Sequence changes in a nanobody designed against a DUF2187 domain-containing protein

The target is a DUF2187 domain-containing protein from Lacticaseibacillus.

Target sequence: MDAITRDAIVACAANGNMEHDFIGQVVKVYENSALVQILEHHADDRMNARELLHQVVISLRQMTVMTPGRPAEEEAAEALESVG

Starting nanobody, numbered sequentially rather than by an antibody scheme: QVQLVESGGGSVQAGGSLRLSCAASGSISRIYTLGWFRQAPGKEREGVAALRRIISRTYYADSVKGRFTVSLDNAKNTVYLQMNSLKPEDTALYYCAAAIRYGGNPFDPGDVDYWGQGTQVTVSA

The two are predicted to dock like this:
């Protein structure tokens, strides 16, 4: 099971802002959610994506990693200005 | 680990129809693209039709556009290829293909992560 980290490509479940599932890239991870840049969406969500400026905050439980992002160890090290 | 099992191949006269099935099992939640390739004797394997699973977008080779339809039954995790108006040049071994990474060319065999064993389609003049 891949961790949800910055730059991961994720499949995101439909929600109140997007009528269909979509593909995004993780921009920032919070405790229970992440800010996601919308990369691909269903044709019926074109206007919804535009209104969101192609960014949406979505629960971590509503996404599945398609392509791993930054390693969790590396991201934690960068947040602490590196341990090394 | 993804397993792909094709079925539905056979022999048909020109102008006929066949429907291929490919059942996917295993770690299928990460599949980005499902599709079909074919290879005739003495020729390179070529992409035929593909579907971006999450956003439900379809792609077709020019040679089959308007004649073939790819579709997905999410409940059965099965991708289909409906082949209509078949021609002798459609004769080939047809392979189901899955890619689990975002991006790539749906018709580039180098971007495929998992292949089925293939099912033969033979179209008589």
């Amino acid at each position: 099971m891949d961790a949800i980290t910055r730059d991961a490509i994720v499949a995101c479940a439909a929600n109140g802002n997007m009528e269909h599932d979509f593909i995004g890239q993780v921009v920032k991870v919070y405790e229970n959610s992440a800010l996601v840049q919308i990369l691909e969406h269903h044709a019926d969500d074109r206007m919804n994506a535009r209104e969101l400026l192609h960014q949406v905050v979505i629960s971590l439980r509503q996404m599945t990693v398609m392509t791993p992002g930054r390693p969790a160890e590396e991201e934690a090290a960068e947040a602490l200005e590196s341990v090394g | 680990q993804v397993q792909l099992v094709e079925s539905g191949g056979g022999s048909v006269q020109a102008g006929g129809s066949l429907r291929l099935s490919c059942a996917a099992s295993g770690s299928i939640s990460r599949i980005y693209t499902l599709g079909w390739f074919r290879q005739a004797p003495g020729k390179e394997r070529e992409g035929v039709a593909a579907l971006r699973r999450i956003i439900s977008r379809t792609y077709y080779a020019d040679s089959v556009k308007g004649r073939f339809t790819v579709s997905l039954d999410n409940a059965k995790n099965t991708v289909y290829l409906q082949m209509n108006s078949l021609k002798p040049e459609d004769t080939a071994l047809y392979y189901c293909a899955a890619a689990i990474r975002y991006g790539g060319n749906p018709f580039d065999p180098g971007d495929v992560d998992y292949w089925g064993q293939g099912t033969q389609v033979t179209v008589s003049a």

All structures and outcomes described here come from computation, and none reflects a measured affinity.

1. The first variant applies I31L/Y32R/I54L/R57S to the starting design, which is the initial incumbent (the best design so far). In CDR1, I31 grazes target M66, while Y32 packs against target I23 and M66 and hydrogen-bonds to E40. In CDR2, I54 rests on target A11, D21, F22 and I23, and R57 brushes target H41. The set is predicted to be strongly unfavorable for binding, and no reliable pose emerges. A charge beside nonpolar residues or a reshaped side chain at position 54 could be responsible, but the changes cannot be separated.

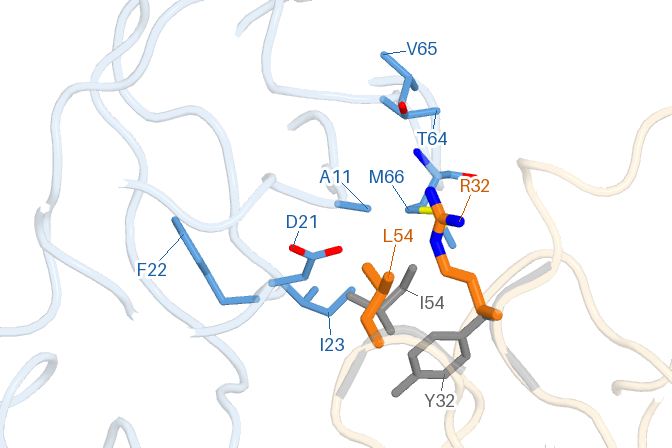
I54L and Y32R overlaid on the incumbent's pose near target A11, F22, I23 and M66, with old side chains in gray, new ones in orange and target residues in blue. These views use one predicted model apiece and draw its polar contacts as dashes; the discussion ignores those that don't recur across predictions.

2. R30K alters a CDR1 arginine that forms a salt bridge with target D2. Following this change, the modelled complex is less stable. The variant cannot be placed with confidence, so the lysine's contacts are unknown. The charge is preserved, which suggests that the reach or geometry of arginine matters in this sequence background.

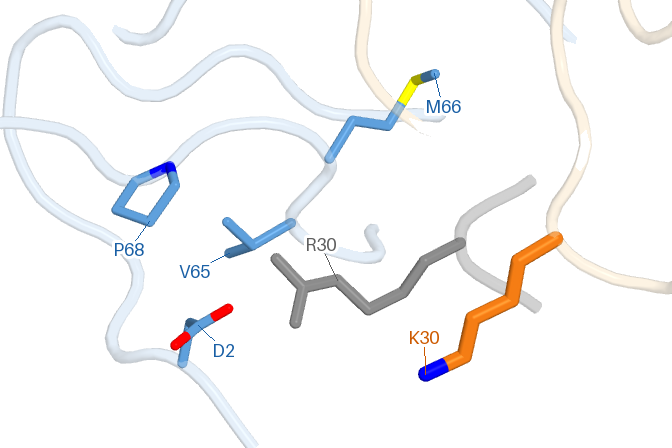
R30K with target D2, V65, M66 and P68.

3. I54L/I55G/R57P/Y102R spans CDR2 and CDR3. I54 and R57 sit as in the starting design, and I55 packs against target E40 and H41. Y102 lies against target I9, I23, L39 and E40, hydrogen-bonds to E40 and makes a backbone hydrogen bond to T67. The binder ends up binding far worse in the prediction, with no dependable pose. Trading an aromatic ring for a charge on a largely hydrophobic patch is a plausible cause, as is removing the I55 side chain.

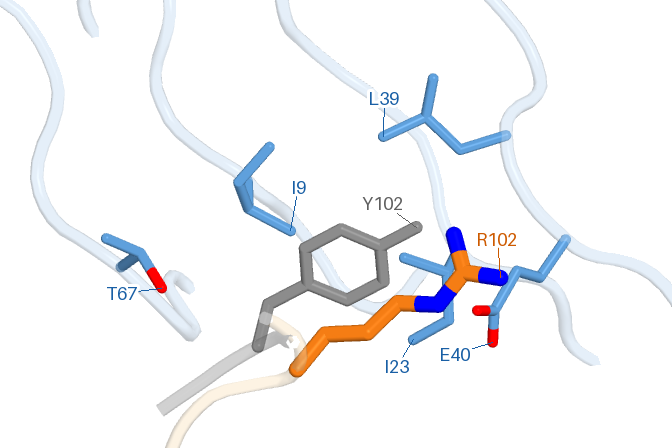
Y102R overlaid on the incumbent's pose, with target I9, I23, L39, E40 and T67.

4. I28T/R30K/Y32L/R52K changes two residues with no persistent target contact, I28 and R52, along with R30, which pairs with target D2, and Y32, which touches target I23, M66 and E40. Predicted binding strength seems higher than for the incumbent, and all four changes are carried forward. K30 keeps the D2 salt bridge, hydrogen-bonds to the target V65 backbone and packs against M66. L32 retains only the M66 contact, while K52 packs against target E40 and forms a salt bridge with it. T28 stays out of contact, and binder I55 gains target F22. The smaller leucine may let K52 take over E40 from the tyrosine, although no change is isolated. R30K, unfavorable alone, is evidently acceptable in this company.

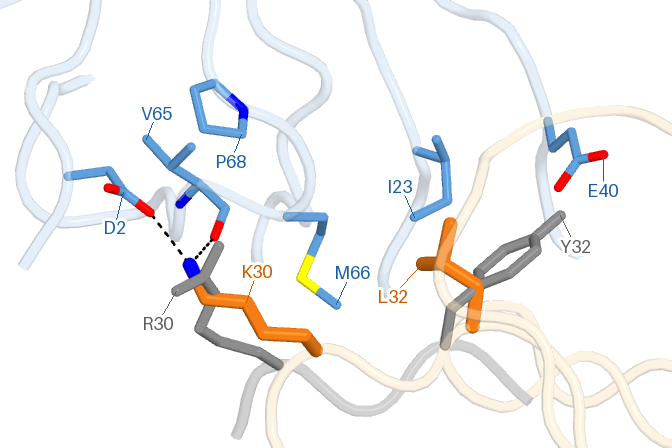
R30K and Y32L with target D2, I23, E40, V65 and M66.

5. G103T adds a side chain next to binder Y102, at a CDR3 position with no lasting target contact. With it in place, the target is predicted to be engaged worse than by the incumbent. T103 only grazes target E40, and binder I55 gains target I23, but binder K30 no longer packs against target M66. A β-branched residue may restrict a loop conformation that glycine permits.

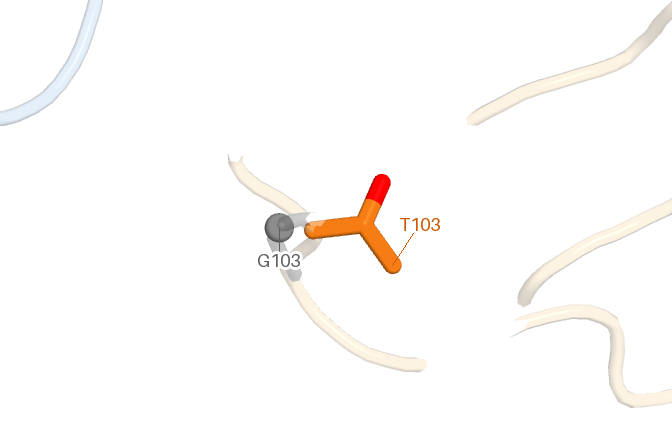
G103T, with no target residue near enough to be drawn.

6. D108N neutralizes a CDR3 aspartate that makes no stable contact with the target. Against the incumbent, it likely loses on predicted binding. N108 also stays clear of the target, but contacts shift elsewhere. Binder I55 gains target I23, and binder R57 and Y102 gain hydrogen bonds to the target H41 backbone and E40, respectively. Binder K30 loses both its D2 salt bridge and its M66 packing, and I54 leaves target D21. The effect appears indirect, with the losses at K30 perhaps outweighing the gains.

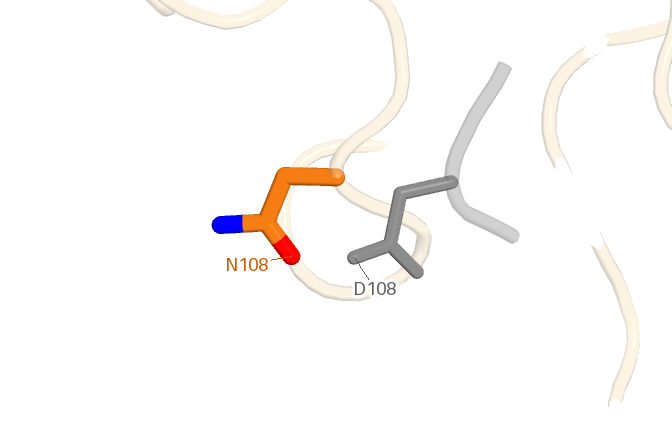
D108N, with no target residue within drawing range.

7. R53P/D108N combines the preceding change with a proline in CDR2, where R53 lightly touches target M66. The pair is predicted to be favorable for binding, and both changes enter the incumbent. Neither new residue contacts the target steadily. Binder I54 exchanges target D21 and F22 for M66, I55 gains target I23, and R57 hydrogen-bonds to the target H41 backbone. This time K30 keeps its contacts. Because D108N alone is unfavorable, the proline makes the difference, perhaps by holding CDR2 so that I54 meets a more uniformly nonpolar surface. Whether it needs N108 is untested.

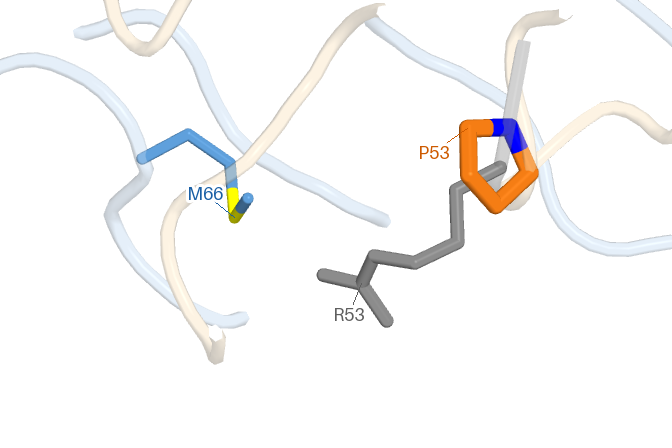
R53P beside target M66.

8. K30R restores the original arginine where K30 pairs with target D2, hydrogen-bonds to the V65 backbone and packs against M66. Following the reversion, the modelled complex is about equally stable, and the incumbent keeps K30. R30 retains only the salt bridge, suggesting that the charge pair matters more than the additional lysine contacts. Taken with variants 2 and 4, the choice between these two residues seems to depend on the surrounding sequence.

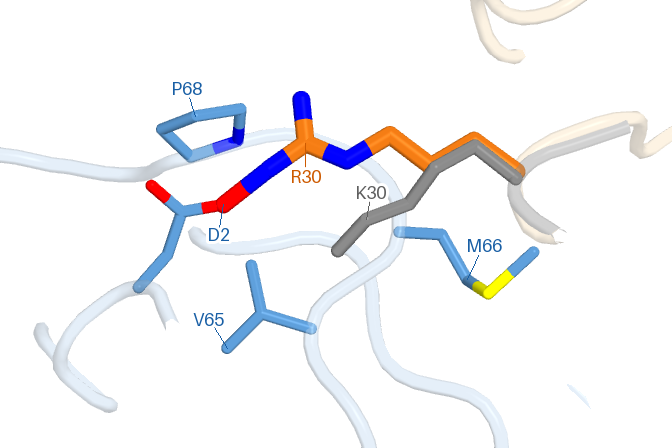
K30R with target D2, V65, M66 and P68.

9. R57Y/I100R/Y102W/G104Q changes one CDR2 and three CDR3 residues. R57 bonds to the target H41 backbone and packs against A43, and I100 makes a backbone hydrogen bond to target T67. Y102 covers target I9, I23, L39 and E40, hydrogen-bonding to the last, and G104 skims E40. The binder is predicted to end up binding much worse, and no trustworthy pose is found. Tryptophan is bulkier than tyrosine and lacks its hydroxyl, so it may fit the patch poorly, but the other changes could contribute as much.

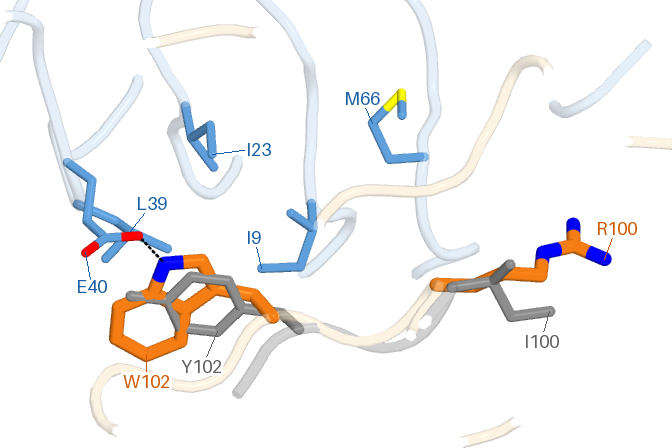
Y102W and I100R with target I9, I23, L39, E40 and M66.

10. I31F/R101Y places aromatic rings at two marginal positions, where I31 grazes target M66 and R101 grazes target T67. Computed binding strength seems far lower than for the incumbent, and the binder's placement is uncertain. Such light contacts do not explain the size of the loss. The rings may crowd the target or disturb the binder's own loops.

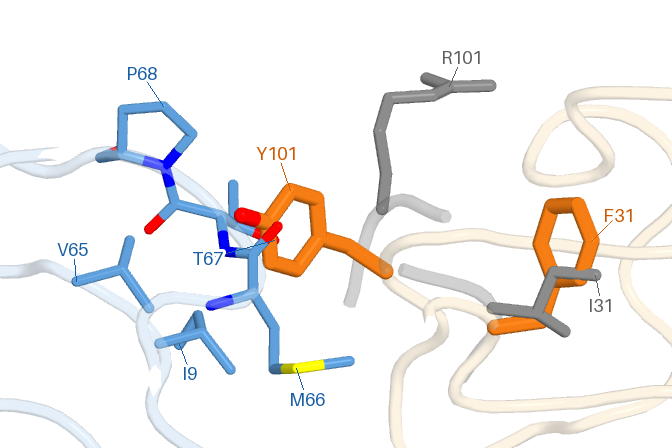
R101Y and I31F overlaid on the incumbent's pose, with target I9, V65, M66, T67 and P68.

11. K30Y/I55Q replaces the lysine that engages target D2, V65 and M66, and the isoleucine that packs against target F22, I23, E40 and H41. With both changes in place, the target is predicted to be engaged far worse than by the incumbent, with no credible pose. Tyrosine cannot form the D2 salt bridge, and glutamine brings a polar amide to a partly hydrophobic surface. Either could account for the result.

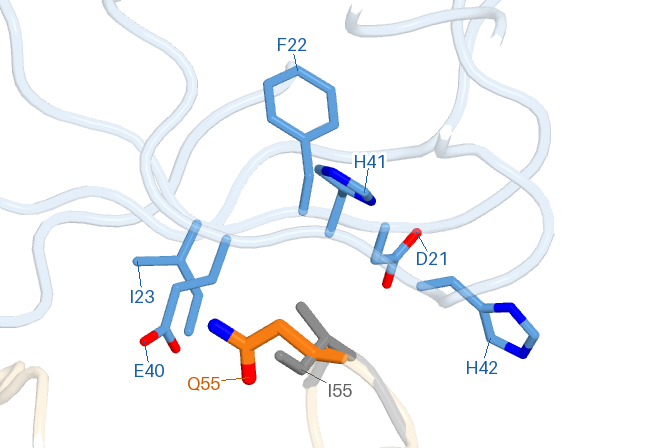
I55Q overlaid on the incumbent's pose, with target F22, I23, E40 and H41.

12. L32D/G104R introduces opposite charges where L32 packs against target M66 and G104 lightly touches target E40. Against the incumbent, the pair likely loses heavily on predicted binding. D32 still lies against M66, and R104 finds no steady partner. Binder K52 loses its packing on target E40, and I55 loses target F22. A carboxylate against methionine, with the acidic E40 nearby, is a plausible liability, although its effect is not separated from that of G104R.

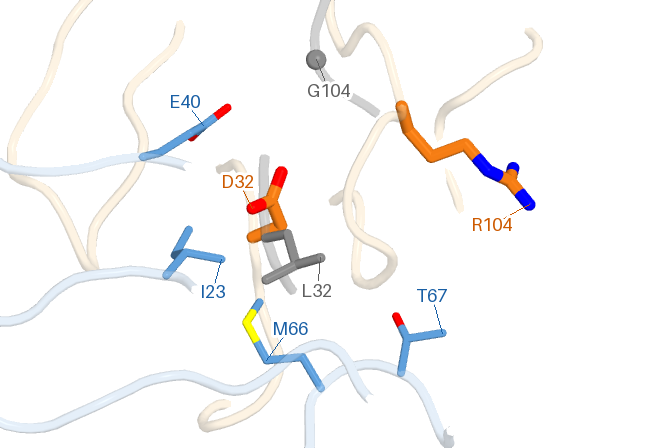
L32D and G104R with target I23, E40, M66 and T67.

13. S29N/R57G/G103T/D113S touches all three CDRs. S29 brushes target M66, R57 engages the target H41 backbone and A43, and G103 and D113 have no persistent contacts. The set is predicted to be unfavorable for binding. N29 still brushes M66, while G57, T103 and S113 make no steady contact. Losing the R57 interactions is the most visible cost, but G103T is unfavorable alone in variant 5 and may share the responsibility.

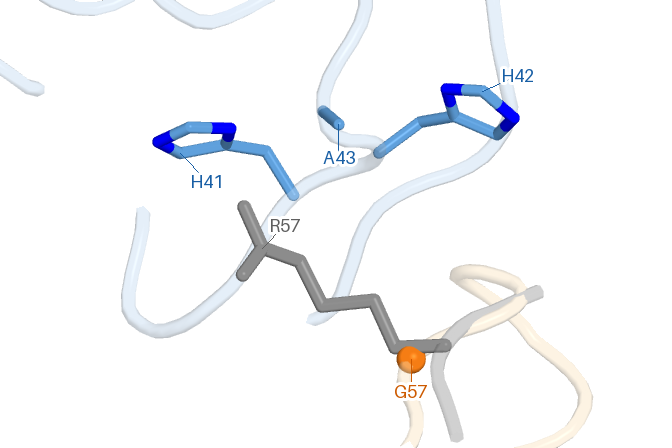
R57G with target H41, H42 and A43.

14. I54H alters the CDR2 isoleucine that packs against target A11, I23 and M66. Following this single change, the modelled complex is much less stable, and no pose is well supported. All of these partners are nonpolar, so a flat, polar imidazole probably suits them poorly. Shape may matter too, since both variants containing I54L also fare very badly, albeit with other changes present.

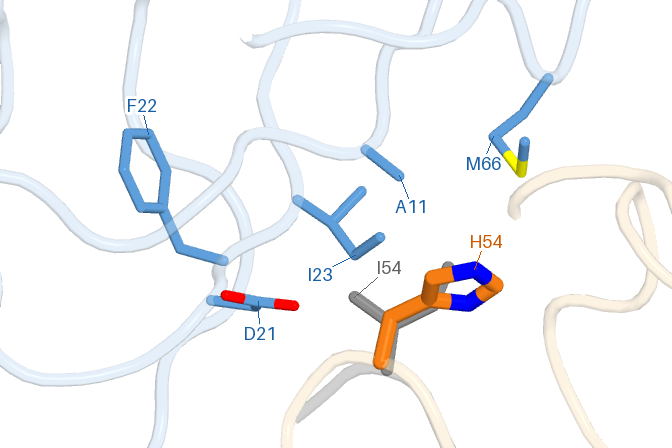
I54H with target A11, D21, F22, I23 and M66.

15. I55L/R57H changes two nearby CDR2 residues. I55 lies against target F22, I23, E40 and H41, and R57 reaches the target H41 backbone and A43. In the prediction, the binder ends up binding far worse and has no reliable placement. Histidine is shorter than arginine and mostly uncharged, while leucine branches differently from isoleucine. The variant that removes the R57 side chain entirely loses less, which hints that I55L contributes, without establishing it.

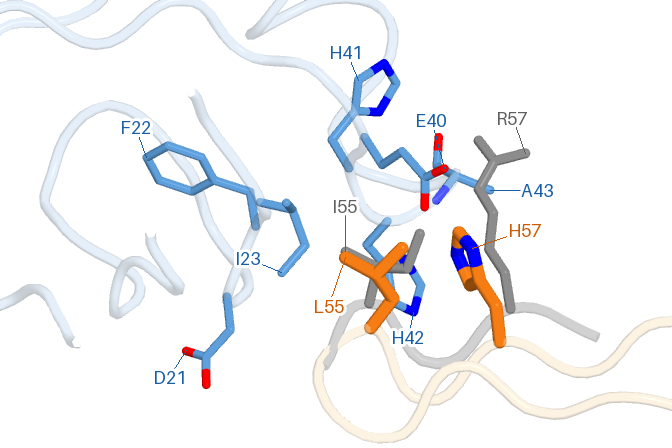
I55L and R57H with target F22, I23, E40, H41 and A43.

16. G104K places a lysine at the CDR3 position where glycine just reaches target E40. Predicted binding strength seems higher than for the incumbent, and the change is kept. K104 likewise only grazes E40 and forms no salt bridge, so the contacts do not explain the gain. Longer-range attraction to the acidic target is possible. Arginine here is tested only alongside L32D, so it remains unclear whether any positive charge would serve.

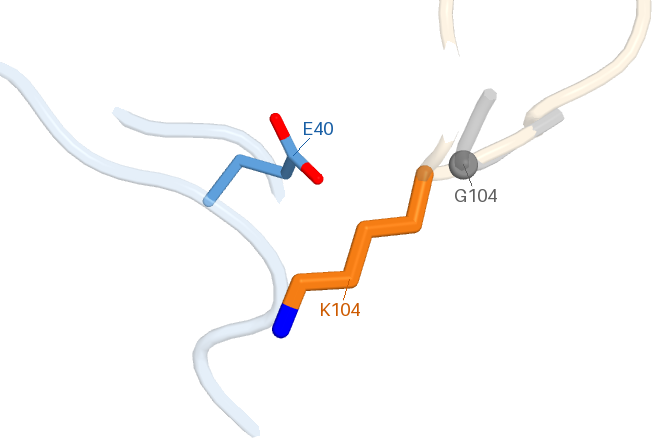
G104K beside target E40.

The best design overall is variant 16, which carries I28T/R30K/Y32L/R52K/R53P/G104K/D108N. It is predicted to bind far better than the starting nanobody, and its modelled interface is of moderate confidence.

Final sequence: QVQLVESGGGSVQAGGSLRLSCAASGSTSKILTLGWFRQAPGKEREGVAALKPIISRTYYADSVKGRFTVSLDNAKNTVYLQMNSLKPEDTALYYCAAAIRYGKNPFNPGDVDYWGQGTQVTVSA

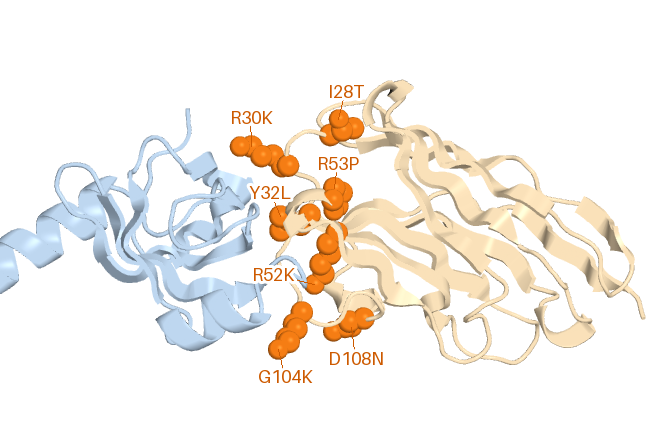
The final complex, with the target in pale blue, the binder in pale orange and side chains that differ from the start as orange spheres.

The predictions favor a binder that covers the target's nonpolar surface around I9, A11, F22, I23, L39 and M66 with well-fitting hydrophobic side chains. These are isoleucine at binder positions 54 and 55, tyrosine at 102 and leucine at 32. Around this core they favor positive charges: lysine or arginine at 30 for target D2, lysine at 52 for target E40, arginine at 57 for the target H41 backbone and, for less clear reasons, lysine at 104. The backbone of binder I100 adds a hydrogen bond to target T67, and proline at 53, tested together with N108, appears to help indirectly.

The predictions most directly disfavor histidine at binder position 54, threonine in place of G103, and D108N without R53P. Evidence from combined changes also argues against charge at 32, loss of the positive charge at 30, aromatic rings at 31 and 101, and replacement of I54, I55, R57 or Y102, even by chemically similar residues.